# Fitting a nanobody to a helical face of the terminase small subunit

A surface that mixes hydrocarbon with charge poses two problems at once: a binder must cover the nonpolar side chains closely while compensating any charged group that it deprives of water. The terminase small subunit offers such a site, where helices display leucine, valine and methionine beside arginine and glutamate. Every verdict below reflects how a structure prediction model sees the interface, so neither structures nor outcomes are measurements.

Target sequence: MSTFAVFGMTLDVAMAEARKTIKTTRPDPKRPGHKIELSVEDWLIKVTQKAEQIMGGVRLKQLSPLFDAPQYAEHFIELARKGSKCRDMRIKAKRALLDAQGEPLINPKTKAPKVGFTEWPPKEESKVAVAPAQRV

Starting nanobody (VHH): QLQLVESGGGLVQPGGSLRLSCEASGFTGIIILVGWYRQAPGKQRELVAFISFDGWLYYADSVKGRFTISRDNAKNTVYLQMNSLRPEDTAIYYCAALTRKGGEFRRYWGKGTPVTVSS

Co-folded model of the target and the binder:
């Protein structure tokens, strides 16, 4: 496995999503079926409220391109924190997904190995916790 | 509370340039945008330009191509570069901010800085 990406949510990304979602018009109360333009300030108020809703949620988004080493993903997080409010930032490794026996999960339709993101690095607590027994 | 301090106003000849500054201090919420309004004698205050916290820009049609708004986050300062000034730009220029704190939107105003464009 050789590629890594940053997942999380930032206020900048949430604002960009909100700008795509929040319309620049509203229904005209005097002319049913017609619309009037929001002022830029009123539109930004609505966008900000939507972005706060996104920041208060649990959904993550891929924030970075794929990197060949986790150190580049770590640097990306450092820069992102300097530039915006961040939520739930983590690095995931893109690799073949495995079943409980350590065998590749297979897409039943394509017969190809499933590829996906897994948490990286493994939690340090796994060394000190009573884990389910594994072979050897 | 949020304090906004403008500087850089003055007297300039038509065709000249000025750079206004607005330094923000004393706030613990989100400053959603910082911008400039102006009010000429006998007229209503009008929006000139603003910059949002994520860098989105707005300009009034009357100033597009002549004015440029920018921000220096390290100094908590927003600038308005005014080029090709005209007598019609004569006004008191106010820095303004829209904030979000505790579920509330609030607007704050500076005291204003006068700009006179005259021969």
């Amino acid at each position: 496995m050789s590629t890594f990406a940053v997942f999380g949510m930032t206020l900048d990304v949430a604002m960009a999503e909100a700008r795509k979602t929040i319309k620049t018009t509203r229904p005209d109360p005097k002319r049913p079926g017609h619309k009037i333009e929001l002022s830029v300030e009123d539109w930004l108020i609505k966008v900000t409220q939507k972005a706060e809703q996104i920041m208060g949620g649990v959904r993550l988004k891929q924030l970075s391109p794929l990197f060949d080493a986790p150190q580049y993903a770590e640097h990306f997080i450092e820069l992102a924190r300097k530039g915006s409010k961040c939520r739930d930032m983590r690095i995931k490794a893109k690799r073949a997904l495995l079943d409980a026996q350590g065998e590749p999960l297979i897409n039943p339709k394509t017969k190809a190995p499933k590829v996906g993101f897994t948490e990286w690095p493994p939690k340090e607590e796994s060394k000190v916790a009573v884990a389910p027994a594994q072979r050897v | 509370q949020l304090q906004l301090v403008e500087s850089g106003g003055g007297l300039v000849q038509p065709g000249g340039s000025l750079r206004l500054s607005c330094e923000a201090s004393g706030f613990t919420g989100i400053i959603i945008l910082v911008g400039w309004y102006r009010q000429a004698p006998g007229k209503q205050r009008e929006l000139v330009a603003f910059i949002s916290f994520d860098g989105w820009l707005y300009y009034a049609d009357s100033v597009k191509g002549r004015f440029t708004i920018s921000r220096d986050n390290a100094k908590n300062t927003v600038y308005l570069q005014m080029n090709s000034l005209r007598p019609e730009d004569t006004a008191i220029y106010y820095c303004a901010a829209l904030t979000r704190k505790g579920g509330e939107f609030r607007r704050y105003w500076g005291k204003g800085t006068p700009v006179t464009v005259s021969s």

Residues are numbered sequentially along each chain, without an antibody numbering scheme. Each variant makes one swap in the incumbent, the best binder so far, and is judged against it.

## F105->R

In the binder's CDR3, F105 lies against target I45, T48 and Q49. Replacing it with arginine is a predicted loss, and the starting design remains the incumbent. The arginine cannot be placed reliably, but a flexible, charged side chain is plausibly a poor substitute for a ring covering this uncharged patch.

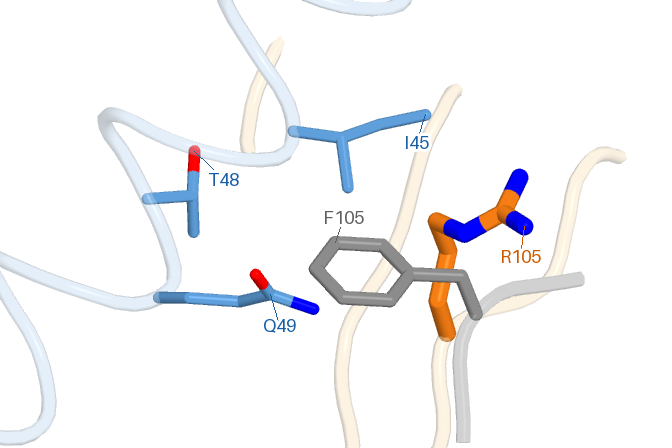
F105->R beside target I45, T48 and Q49, with the old side chain in gray, the new one in orange and target residues in blue. In every panel, a dashed line is a polar contact in that particular model; a bond that most other predictions lack is treated as absent in the text.

## S52->T

S52, in CDR2, makes no consistent contact with the target. The threonine variant is far superior by the score and becomes the incumbent. T52 only grazes target R19 and L44, which hardly explains so large an effect. Its added methyl group may fill a small gap or restrict the loop's shape.

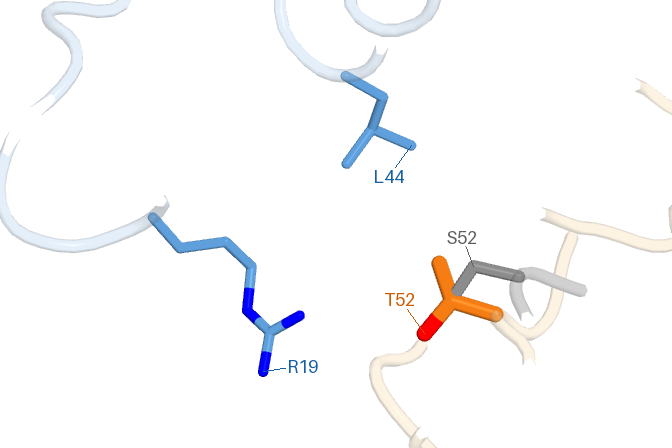
S52->T with target R19 and L44.

## W56->Y

Tyrosine replaces the CDR2 tryptophan that rests on target R19, V40 and W43. By the model, binding is about equally likely, and W56 stays. Y56 loses V40 but still meets R19 and W43, suggesting that a smaller aromatic ring can supply the important contacts.

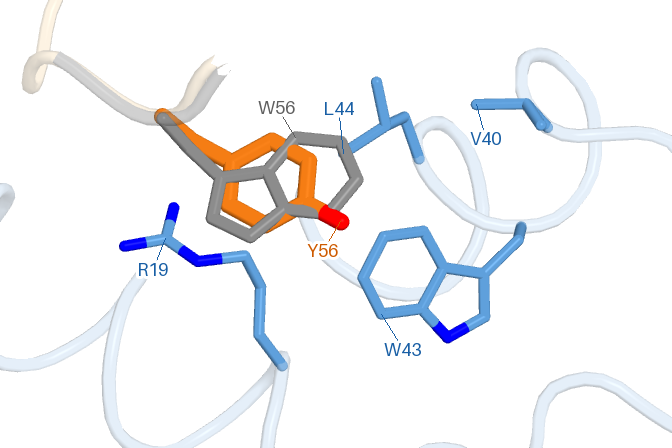
W56->Y with target R19, V40, W43 and L44.

## D54->Q

D54 of CDR2 forms a salt bridge with target R19 and sits against D12 and M15. Glutamine here is predicted to destabilize the complex greatly, so aspartate is retained. The new residue's position is uncertain. Losing the negative charge that pairs with R19 is the likely cause, although the extra length may also matter.

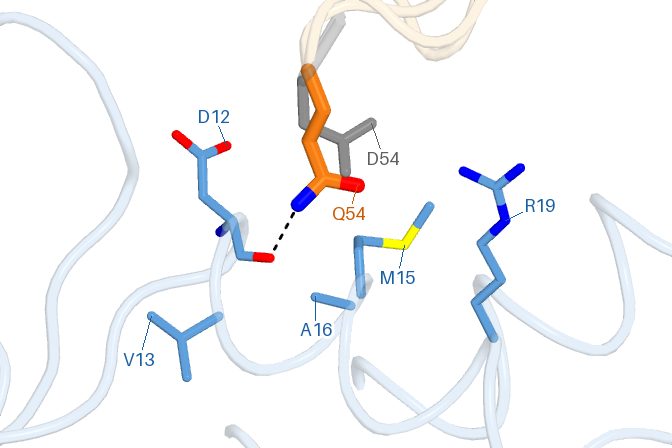
D54->Q with target D12, V13, M15, A16 and R19.

## R100->S

This swap puts serine in place of the CDR3 arginine that makes a salt bridge to target E52. The result is a large predicted loss, and the incumbent stands. S100 hydrogen-bonds to E52, while binder I30 and I32 gain contacts with target L11 and T48, respectively. Apparently these do not compensate for the ion pair.

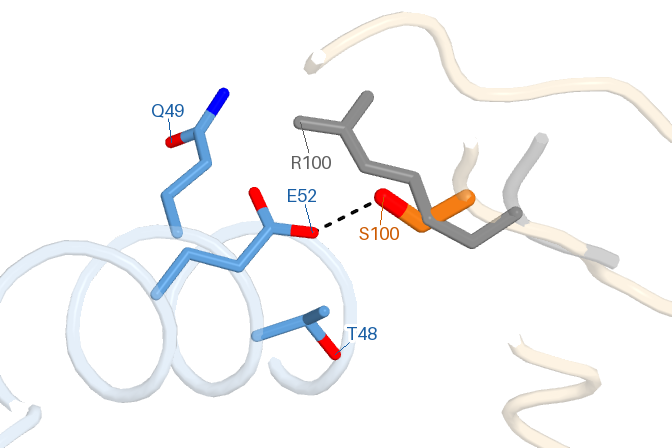
R100->S with target T48, Q49 and E52.

## L98->V

L98, in CDR3, only brushes target I45. Shortening it to valine is computed to be strongly unfavorable, and leucine is kept. V98 has no dependable placement, and the faint original contact does not account for the penalty. Leucine may help to support the conformation of CDR3.

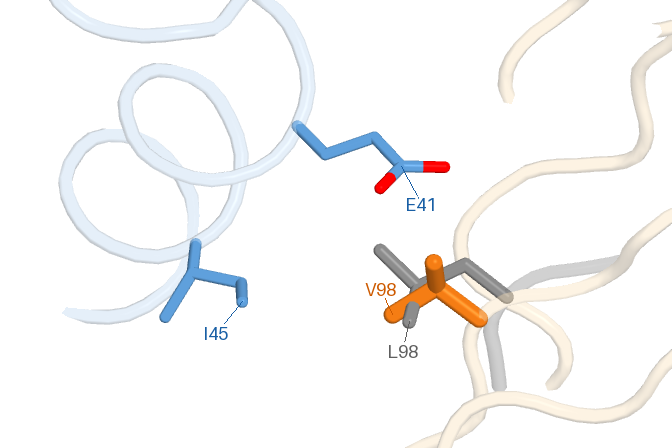
L98->V with target E41 and I45.

## Y58->F

Phenylalanine removes the hydroxyl from Y58, a CDR2 residue that leans on target V40. The two designs are roughly level by the score, leaving the incumbent in place. F58 keeps the V40 contact, so the ring appears to matter more than its hydroxyl.

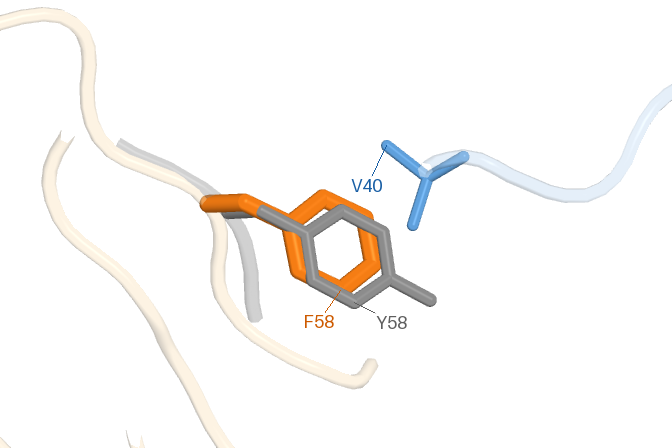
Y58->F with target V40.

## D54->K

Lysine reverses the charge of binder D54, which touches target D12 and M15 and pairs with R19. This variant is far less likely to bind, by the model, and is set aside. No reliable geometry emerges for K54. Repulsion from R19 is possible, but neutral glutamine also fares badly, so the missing carboxylate is the simpler explanation for both.

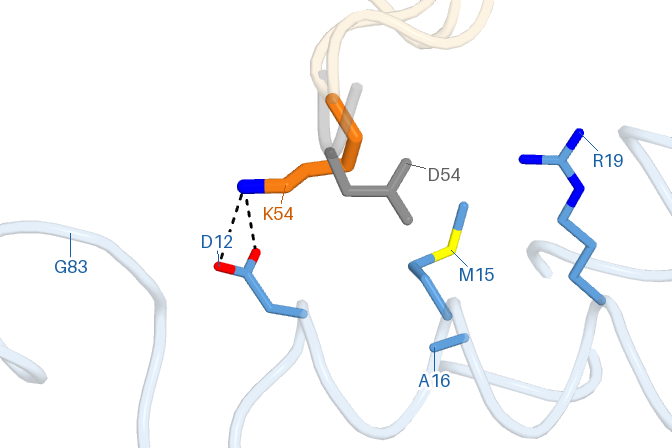
D54->K with target D12, M15, A16, R19 and G83.

## F53->I

F53 of CDR2 covers target L11 and M15. Exchanging it for isoleucine is computed to be about neutral, and phenylalanine stays. I53 keeps only M15, while binder I30 picks up target K85 and binder I32 meets target T48. A branched hydrocarbon on M15 seems sufficient, perhaps helped by those added contacts.

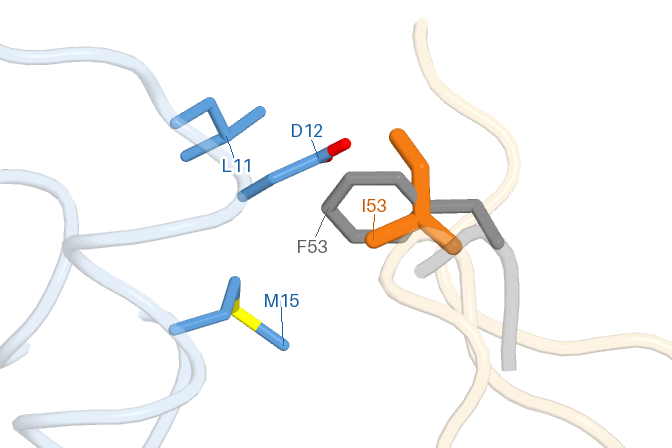
F53->I with target L11, D12 and M15.

## W56->L

Here binder W56, which spans target R19, V40 and W43, becomes leucine. The variant is inferior by the score and is not carried forward. L56 reaches R19 alone. Because tyrosine also gives up V40 with no evident cost, the loss more probably reflects the missing W43 contact or the lack of an aromatic face beside R19.

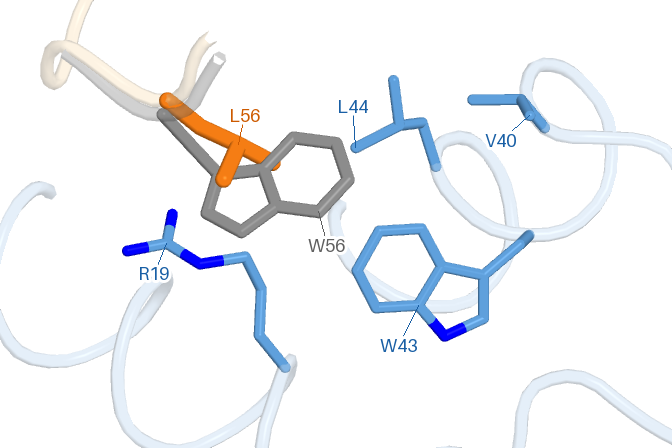
W56->L with target R19, V40, W43 and L44.

## F53->Y

Tyrosine adds a hydroxyl to binder F53, the ring lying on target L11 and M15. The swap is predicted to destabilize the complex, and the incumbent is unchanged. Y53 contacts target L11, D12 and S84, with hydrogen bonds to S84 and the backbone of K85, but leaves M15. Hydrogen bonds must compete with water, and these may be worth less than the nonpolar contact they replace.

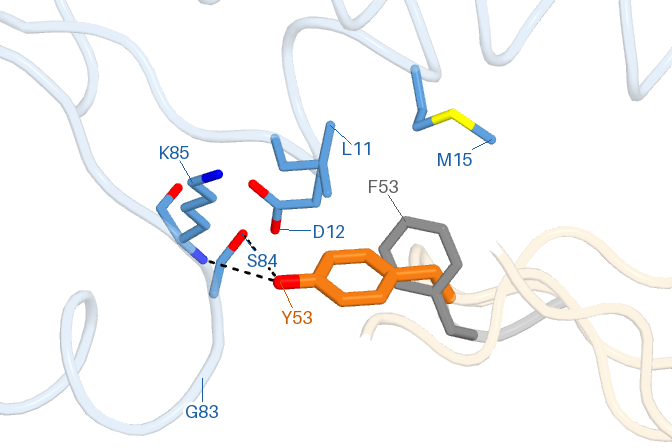
F53->Y with target L11, D12, M15, G83, S84 and K85.

## F53->P

The same phenylalanine, with its contacts to target L11 and M15, is now exchanged for proline. A predicted loss follows, so F53 remains. P53 merely skims target D12, although binder I30 gains target L11. Proline may distort the loop, but it also shares with tyrosine the loss of M15, which the tolerated isoleucine preserves.

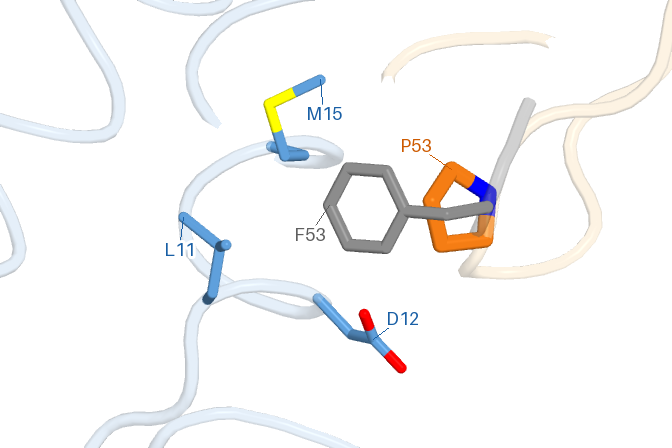
F53->P with target L11, D12 and M15.

## F50->V

F50, in CDR2, presses against target V40 and L44. Reducing it to valine is a predicted gain, and this variant, which also carries T52, becomes the incumbent. V50 scarcely reaches either residue, yet binder L33 and W56 now lie on target L44, and binder L47 on target V40. The bulky ring may have been holding its neighbors away from the helix.

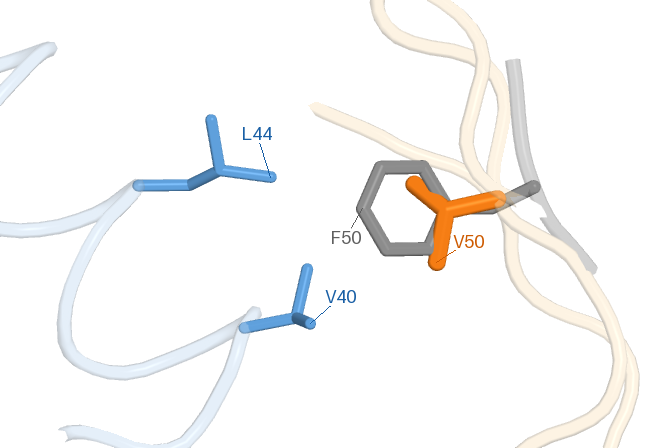
F50->V with target V40 and L44.

## D54->Q again

In the new incumbent, binder D54 touches target M15 and keeps its salt bridge to R19. Glutamine is computed to be strongly unfavorable here too, and is discarded. Its placement is again unresolved. The improved fit around binder position 50 apparently does not relieve the need for a negative charge.

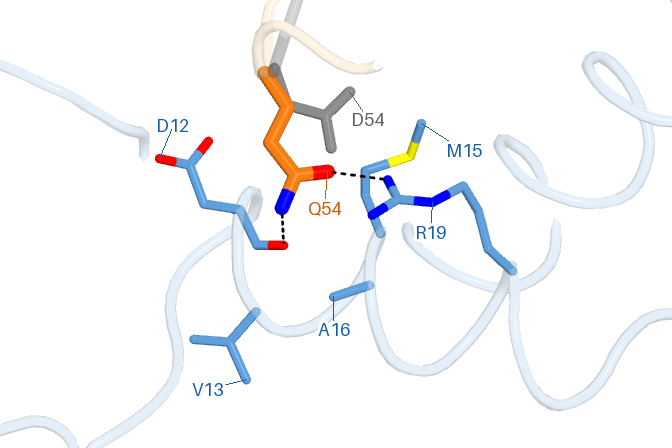
D54->Q with target D12, V13, M15, A16 and R19.

## L33->P

Proline replaces L33, the CDR1 residue now resting on target L44. The variant is far inferior by the score, and leucine is retained. P33 makes only glancing contact with target T48, while binder I31 gains target T48 and E52. The cost probably comes from losing the L44 contact, from proline's constraint on the backbone, or from both.

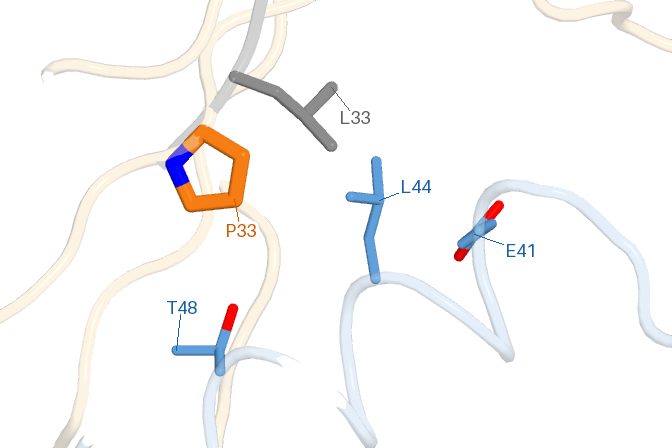
L33->P with target E41, L44 and T48.

## The resulting design

The best design overall is S52->T + F50->V. It is far superior to the start by the score, although its interface is predicted with only moderate confidence.

Final nanobody: QLQLVESGGGLVQPGGSLRLSCEASGFTGIIILVGWYRQAPGKQRELVAVITFDGWLYYADSVKGRFTISRDNAKNTVYLQMNSLRPEDTAIYYCAALTRKGGEFRRYWGKGTPVTVSS

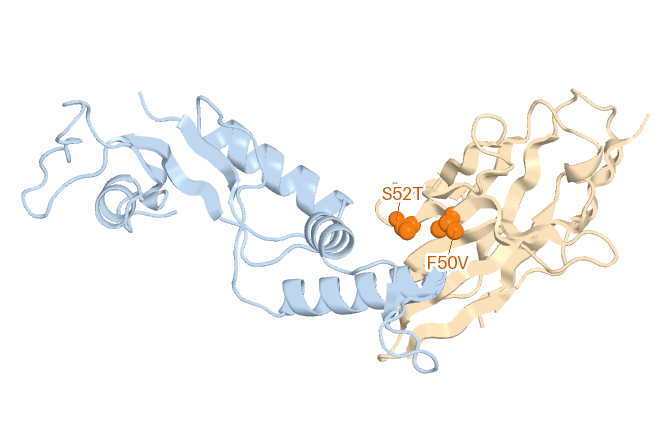
The whole final complex, with the target in pale blue, the binder in pale orange and the side chains from S52->T + F50->V as orange spheres.

## What this target wants from a binder

The predictions favor a closely fitted nonpolar core flanked by complementary charges. Binder L33, L47, T52, W56 and Y58 together cover target V40 and L44, while binder I32, L98 and F105 cover the patch formed by target I45, T48 and Q49. Binder D54 and R100 pair with target R19 and E52, and every tested replacement of either is a large predicted loss. Binder R107 and Y37 engage target E41, though neither is tested by a swap.

Within the binder, the model prefers threonine to serine at 52, valine to phenylalanine at 50, and leucine at both 33 and 98. It favors an aromatic ring at 56, accepts tyrosine or phenylalanine at 58, and does best with a nonpolar side chain at 53 that reaches target M15.

The predictions argue against neutralizing or reversing D54, removing the charge of R100, placing arginine at 105 or tyrosine at 53, and introducing proline at 33 or 53. They also caution against judging a side chain by its direct contacts alone: residues that hardly meet the target can matter greatly, and a smaller one may let its neighbors fit better.